The target was the DUF4351 domain-containing protein from an unclassified Thermosynechococcus.

Target sequence: MPLSLGLMQLTVLPEAEMPRVARLLAERAQGEEAPRSEAIIELITTIVLYKFTELSREEVLRMLGFTTEELKRTRFYREVYAEAREEGLHQGLQQGLQEGEVLVILRQLRRRFGSVPRDLEERIRQLSISQIEALAEALLDFRELEEVAAWLAHSC

Starting minibinder: MSEEVKELLKEAEKTLKKAEKLADELEARLDASDEEDEEYLEIMYATLDYLRKVIKEGKKQAGKKRFSRRGIDYLKAIVATLKLAIEENQ

Here is the predicted structure of the unmutated complex.
Amino acid sequence: MPLSLGLMQLTVLPEAEMPRVARLLAERAQGEEAPRSEAIIELITTIVLYKFTELSREEVLRMLGFTTEELKRTRFYREVYAEAREEGLHQGLQQGLQEGEVLVILRQLRRRFGSVPRDLEERIRQLSISQIEALAEALLDFRELEEVAAWLAHSC
Amino acid sequence: MSEEVKELLKEAEKTLKKAEKLADELEARLDASDEEDEEYLEIMYATLDYLRKVIKEGKKQAGKKRFSRRGIDYLKAIVATLKLAIEENQ
């Protein structure tokens, strides 16, 4: 069944059938490339939210099959990167994209763990753009600052 | 009527017009399609007919000045769904 037909049917399904169909469509949407998959999942969520007035957005996403860990990672990642992108563009006009992204990572590390040792800060400042982006994703899973040093030793 | 409500109703009416136009376009493309899957077409036309009823009810609610942000978001989801279906049936 084409994805578009499934989405159209979702808008008209009775409440009892929506969770099963919505989950199947969300699974299929994850096989698409981003940003298309994100747009389709947002569409599914909106349709379900309209029909299930008592559920929160997070509860709907869990109904769609997202784990609590996936939801935490996605929300945190979006918030961090939205702030970083805005700040990085400002710093990039003055200092370059690489330096802007480093500043955001250091800000987030300071927010989560307090101070960042100068030796770690200097190692982070020397990372390539691809390594900085990889660190930004990896730090979502870190529980302690020491994991940054371990990541740098292993991935550099 | 507050300025916020006026803007909400204006947005709702604009979205309803868009949804109806896309429903008309999708139907025309299905009519002209060389699609051979009769079950697919039957389901598609039936679903489209139901969406037209939702659009008609939305117009009735807008005429009564009864619309919410939640309702507009739902209509925008319908618009997006129709656009996707049109793209797949070109």

All structures and binding changes described here were computed, and none was checked by experiment.

## Design 1: Y50A/V79I

Y50A/V79I, in binder helices 2 and 3, greatly improved predicted binding and became the current lead. Ala50 lay against target Val12, as the tyrosine had, while position 79 stayed off the interface. Binder Thr81 gained contact with target Leu43. Removing a bulky ring may have let the helices settle more closely on the target, but neither mutation was tested alone.

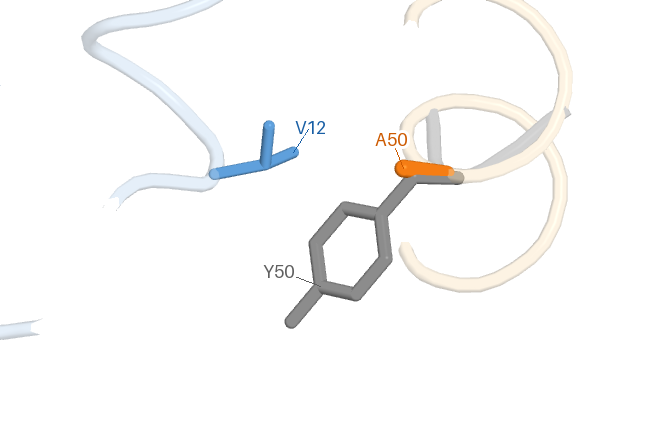
Y50A beside target Val12, with the old binder overlaid on the new pose, the old side chain in gray, the new one in orange and the target residue in blue. These views use one predicted model apiece and draw its polar contacts as dashes; the text follows the consensus of the predictions, so the two can differ.

## Design 2: K18E

K18E reversed a charge in helix 1 and left predicted binding essentially unchanged. Neither lysine nor glutamate made lasting contact with the target, which probably explains why the sign of the charge mattered so little. The mutation was not kept.

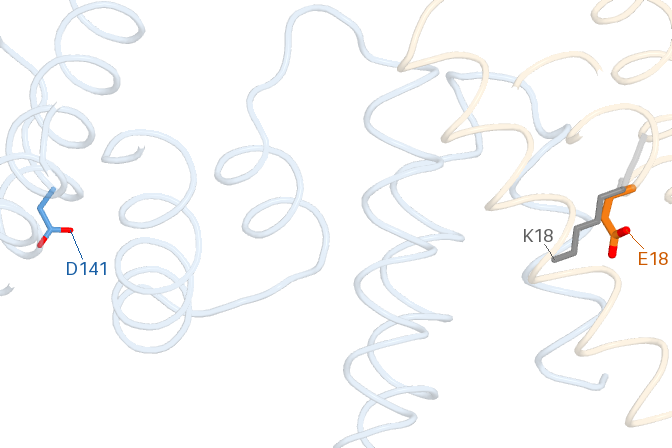
K18E, shown with target Asp141.

## Design 3: R70K/G71I

The helix 3 pair R70K/G71I was predicted to be harmless, but offered no gain and was set aside. Like arginine, lysine is a long hydrogen bond donor, and it preserved both the bond to the backbone of target Leu49 and the packing against target Tyr50. Binder position 71 only grazed Tyr50, with or without a side chain.

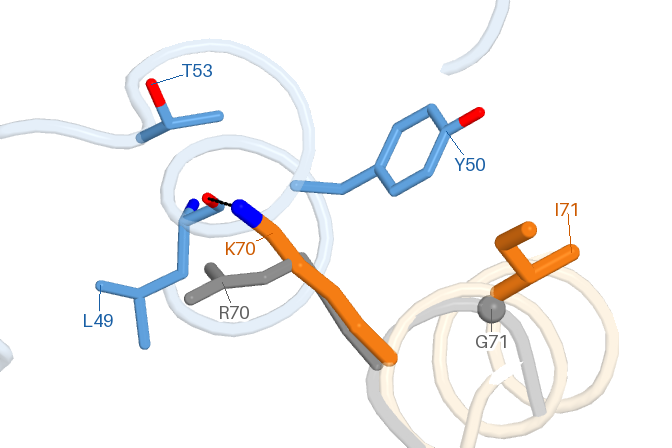
R70K/G71I with target Leu49, Tyr50 and Thr53.

## Design 4: E7K/I72V

With E7K/I72V, computed binding stayed about level. The first mutation reversed a charge in helix 1 and the second shortened a hydrophobic side chain in helix 3. Neither position engaged the target before or after, and the current lead stayed in place.

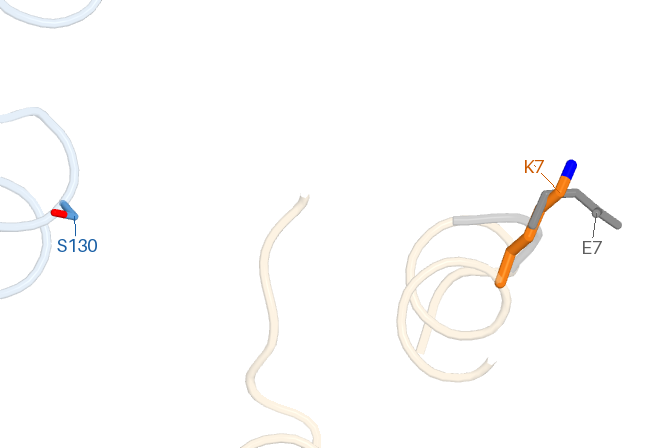
E7K, shown with target Ser130.

## Design 5: I43A/T47S

I43A/T47S trimmed two side chains in helix 2 with little effect on predicted affinity, and was not adopted. Ala43 still reached target Leu5, but Ser47 held only target Met8, giving up the threonine's contacts with Leu5 and Gln9.

Other binder residues changed partners. Leu51 moved from target Val12 to Thr11, Tyr74 moved its packing from target Thr11 to Ile47, Ile78 left target Thr11, and Leu84 met target Ser4. These gains and losses may have roughly cancelled.

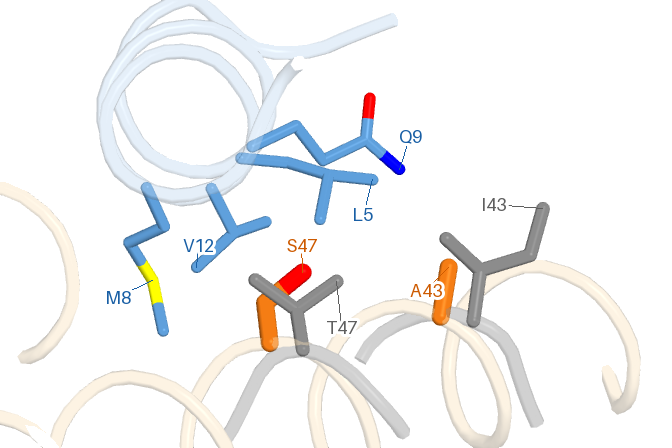
I43A/T47S with target Leu5, Met8, Gln9 and Val12.

## Design 6: R69L/E87M

R69L/E87M replaced two charged residues in helix 3 with hydrophobic ones, and predicted binding was about the same. Both positions were marginal to the interface. Arg69 had brushed target Glu133 and Leu69 brushed target Leu93, while Met87 lost the glutamate's faint contact with target Arg36. The pose shifted and binder Tyr74 reached target Lys51, but with no net benefit the pair was dropped.

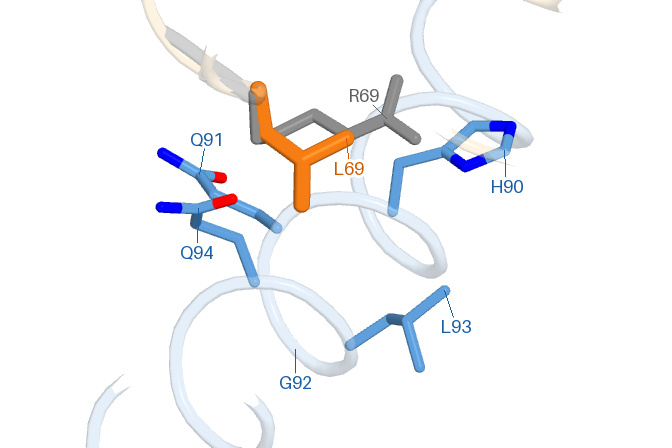
R69L with the target segment from His90 to Gln94, the old binder overlaid on the new pose.

## Design 7: Y74V/A77Y

Y74V/A77Y, both in helix 3, was disfavored by the calculation and discarded. Val74 still touched target Tyr50 but lost the tyrosine's packing and backbone hydrogen bond at target Thr11. Where Ala77 had touched only target Ile47, Tyr77 also reached Leu7 and Leu43 and hydrogen bonded to the Leu7 backbone.

Meanwhile, binder Leu51 lost target Val12 and binder Thr81 lost target Leu43. The large ring at position 77 may have won its contacts by disturbing those of its neighbors, although the valine could also have contributed.

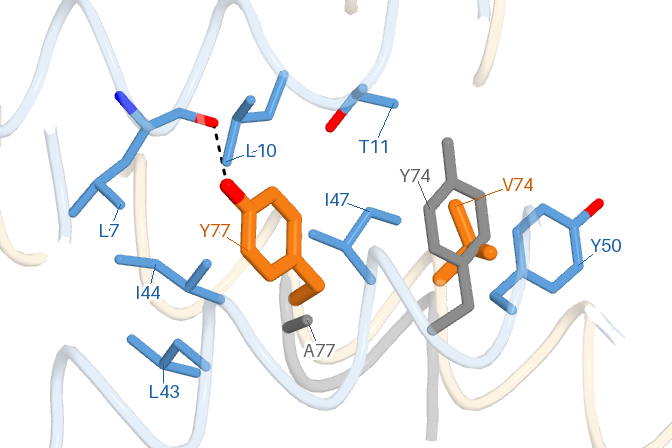
Y74V/A77Y among target residues including Leu7, Thr11, Leu43, Ile47 and Tyr50.

## Design 8: Y74P

Y74P was predicted to be harmless, even though proline often strains a helix. Pro74 stayed against target Tyr50 but gave up the hydrogen bond and packing at target Thr11, and binder Leu51 and Thr81 lost the same contacts as in design 7. Those losses were evidently affordable, which points to crowding by Tyr77 as the likelier problem there. The current lead kept its tyrosine.

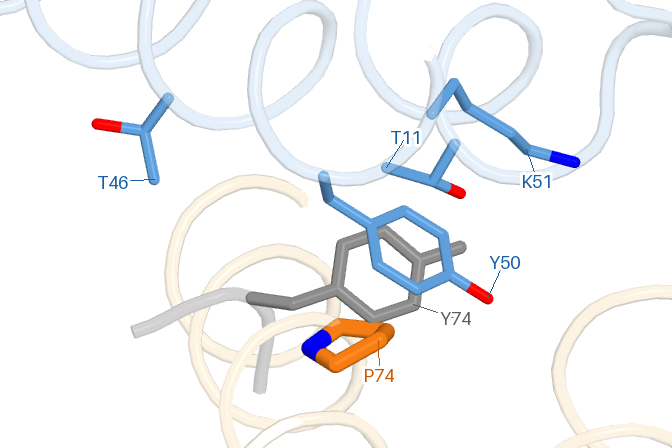
Y74P with target Thr11, Thr46, Tyr50 and Lys51.

## Design 9: T47S

When T47S was made alone in helix 2, predicted affinity fell. Lacking threonine's methyl group, Ser47 kept target Met8 but lost Leu5 and Gln9. The pose shifted, and the surrounding contacts rearranged as in design 5. Because the same mutation was tolerated alongside I43A, its cost seems to depend on context in a way the contacts do not explain. Thr47 was retained.

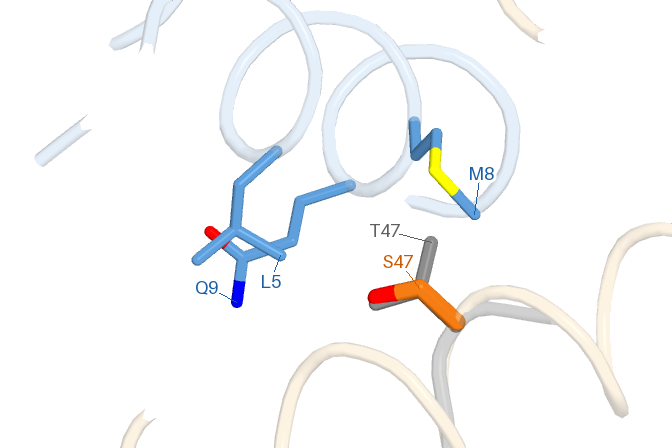
T47S with target Leu5, Met8 and Gln9, the old binder overlaid on the new pose.

## Design 10: R69P/R70V

R69P/R70V removed both arginines near the start of helix 3, leaving computed binding about where it had been. Pro69 made no lasting target contact. Val70 still rested on target Tyr50, though its side chain could not hydrogen bond to the backbone of target Leu49, and binder Tyr74 gained target Lys51. That hydrogen bond therefore appeared dispensable in this setting. Neither mutation was carried forward.

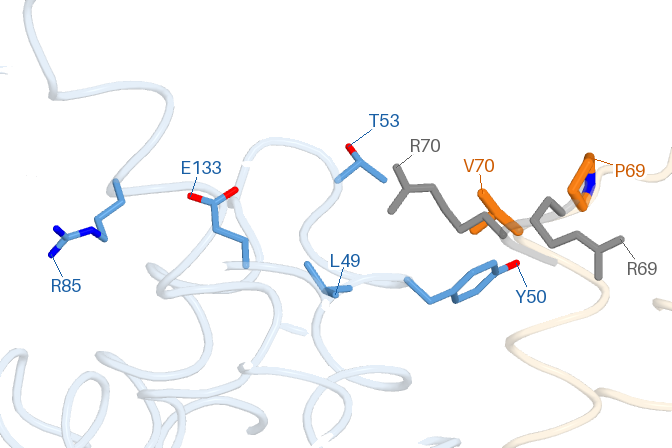
R69P/R70V with target Leu49, Tyr50, Thr53, Arg85 and Glu133.

## Design 11: T47W/A85W

T47W/A85W put tryptophans into helices 2 and 3, and computed binding went down. Trp85 packed against target Ser4 and Met8, which alanine had only skimmed, but Trp47 lost target Leu5 and Gln9 and kept only Met8.

Binder Tyr74 and Leu84 gained contacts, whereas binder Leu26, Met44 and Leu51 came away from target Met8, Leu5 and Val12, respectively. One or both rings may have been too large for the surrounding hydrophobic residues to stay seated. The pair was rejected.

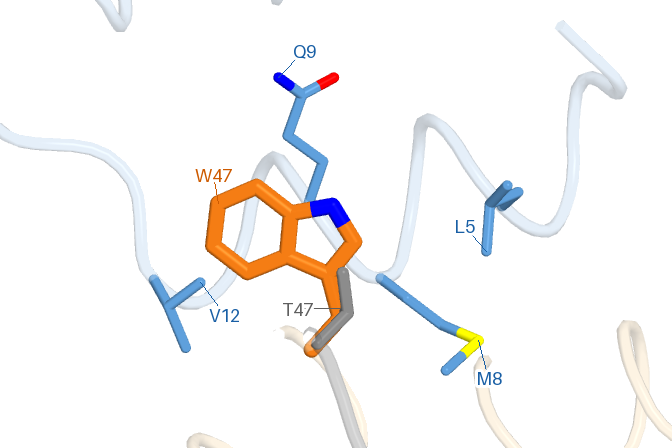
T47W with target Leu5, Met8, Gln9 and Val12.

## Design 12: T81I

T81I, in helix 3, raised predicted affinity and joined Y50A/V79I in the current lead. Ile81 kept the threonine's contacts with target Leu7 and Met8, though not with Leu43. Binder Leu48 gained target Met8 and binder Tyr74 gained target Ile47, while Tyr74 and Ile78 stopped packing against target Thr11.

Isoleucine keeps threonine's branch at the beta carbon but replaces the hydroxyl with an ethyl group. That probably suited this hydrophobic patch, where a buried hydroxyl would give up water for little in return.

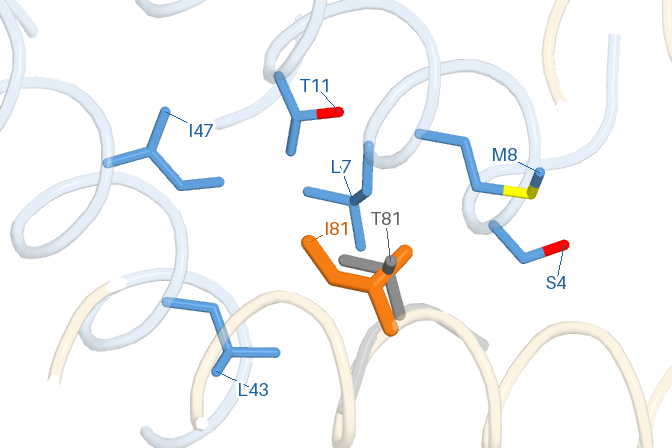
T81I among target residues including Leu7, Met8, Leu43 and Ile47, the old binder overlaid on the new pose.

## Design 13: I43L/I81L

I43L/I81L exchanged isoleucine for leucine in helices 2 and 3, and predicted binding was sharply reduced. Leu43 still met target Leu5, and Leu81 still met target Leu7 and Met8. However, binder Thr47 lost target Leu5 and binder Leu48 lost target Met8. The two amino acids differ in branching rather than size, so shape seems to matter at one or both sites. Both isoleucines stayed.

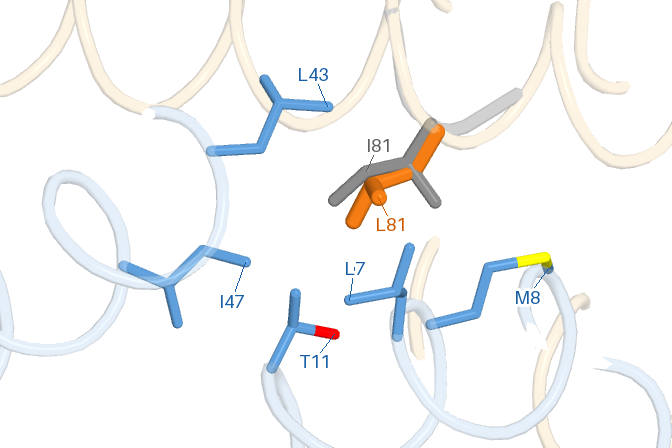
I81L with target Leu7, Met8, Thr11, Leu43 and Ile47, the old binder overlaid on the new pose.

## Design 14: G71L/A77I

G71L/A77I enlarged two small residues in helix 3 and was strongly disfavored by the calculation. Leu71 lost the glycine's slight contact with target Tyr50, while Ile77 kept target Thr46 and added Ile47. These contacts alone do not explain so large a drop. Since isoleucine had been tolerated at position 71 and design 7 had also enlarged Ala77, limited room at position 77 is a plausible cause. The current lead was unchanged.

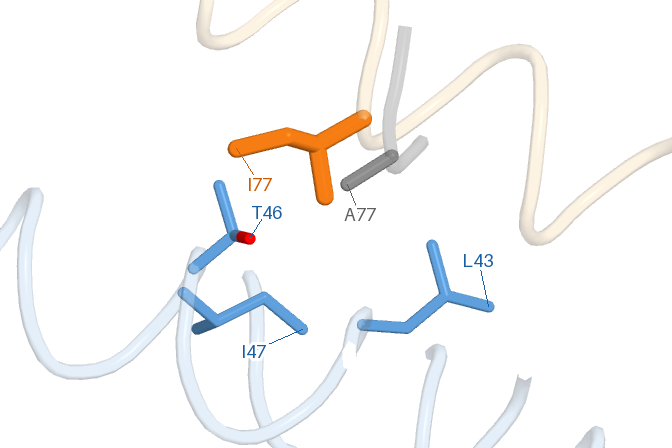
A77I with target Leu43, Thr46 and Ile47.

## Design 15: L48F/L84V

L48F/L84V was predicted to be harmful and was not kept. In helix 2, Phe48 lost the leucine's contact with target Met8. In helix 3, Val84 settled against target Ser4, where leucine had lightly touched Ser4, Leu7 and Arg36. Contact with a small polar serine may have been a poor trade for hydrophobic packing on methionine, though the two effects were not separated.

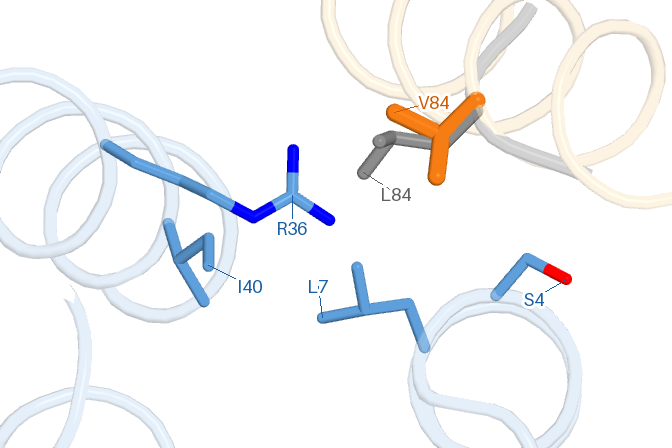
L84V with target Ser4, Leu7, Arg36 and Ile40.

## Design 16: L51A/R70Y

With L51A/R70Y, in helices 2 and 3, predicted affinity fell steeply. Ala51 no longer reached target Met8. Tyr70 only grazed target Tyr50, whereas arginine had hydrogen bonded to the backbones of target Leu49 and Tyr50 and lain against Tyr50 and Thr53.

Binder Leu26 also lost target Met8, and binder Met44 and Thr47 lost target Leu5. Loosening two parts of the interface at once probably accounts for the size of the drop. The design was discarded.

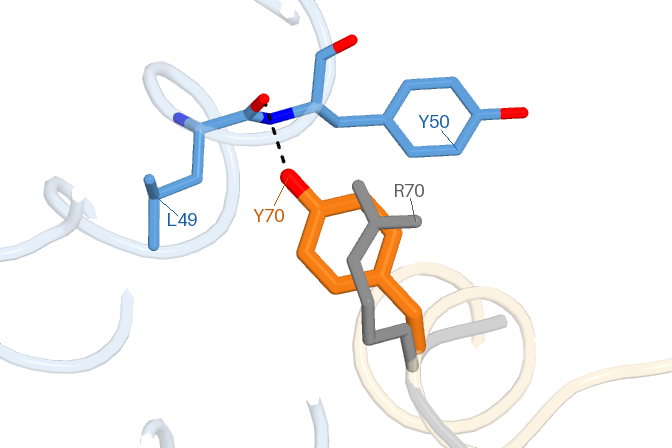
R70Y with target Leu49 and Tyr50, the old binder overlaid on the new pose.

## Design 17: L26I/N89Y

L26I/N89Y was favored by the calculation and became the current lead. In helix 1, Ile26 gave up the leucine's contact with target Met8. At the end of helix 3, Tyr89 lightly touched target Pro2 and Ser4, which asparagine had not engaged.

The pose also shifted. Binder Tyr40 left target Pro2 and Leu5, and binder Ile43 left Leu5. Farther along helix 2, Ala50 and Val54 gained target Met8 and Lys53 gained target Val12. The benefit may have come from this reseating, and it cannot be assigned to either mutation alone.

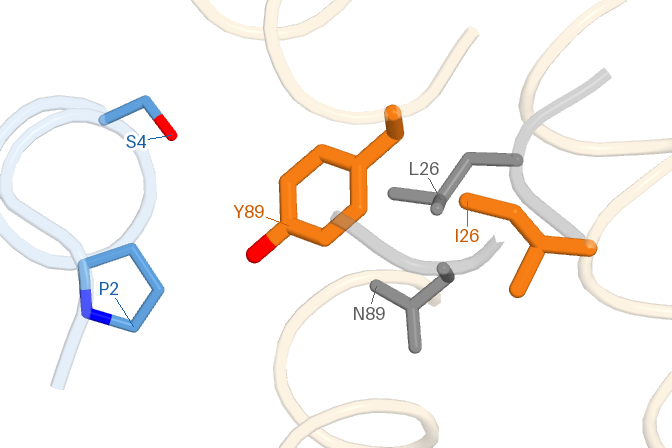
L26I/N89Y with target Pro2 and Ser4, the old binder overlaid on the new pose.

## The resulting binder

Design 17 was the best overall. It carried L26I/Y50A/V79I/T81I/N89Y, had a confidently modelled interface, and was predicted to bind far better than the starting minibinder.

Final sequence: MSEEVKELLKEAEKTLKKAEKLADEIEARLDASDEEDEEYLEIMYATLDALRKVIKEGKKQAGKKRFSRRGIDYLKAIIAILKLAIEEYQ

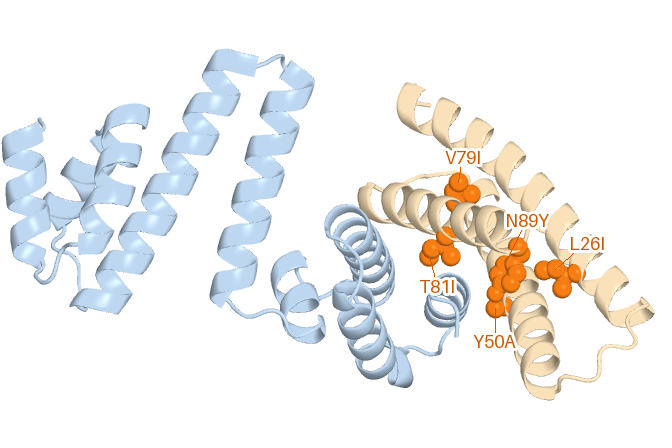
The whole final complex, with the target in pale blue, the binder in pale orange and the side chains that differ from the start as orange spheres.

The predictions favored a closely fitted hydrophobic surface over target Leu7, Met8 and Ile47. In the final model, binder Ile81 touched all three, and binder Ala50, Leu51, Val54 and Ala85 gathered around Met8. Isoleucine at position 81 was the only improvement shown by a single mutation. Small binder residues, Ala77 and Ala80, faced target Thr46 and Leu43, and binder Tyr74 spanned target Thr11, Ile47, Tyr50 and Lys51, although proline had been tolerated there in an earlier lead.

Polar side chains supplied the surrounding hydrogen bonds: binder Gln61 and Lys64 to target Tyr50, binder Glu88 to target Ser4, and binder Arg70 to the backbone of target Leu49. Position 70 also accepted lysine or valine, and charge reversals away from the interface brought no predicted gain.

For this target, the predictions favor a beta-branched hydrophobic residue at binder position 81, small residues at 50 and 77, threonine at 47 and leucines at 48 and 51, with the caution that most of this evidence came from paired mutations. They argue against adding bulk at 47 or 77, stripping the packing from target Met8, or treating leucine and isoleucine as interchangeable.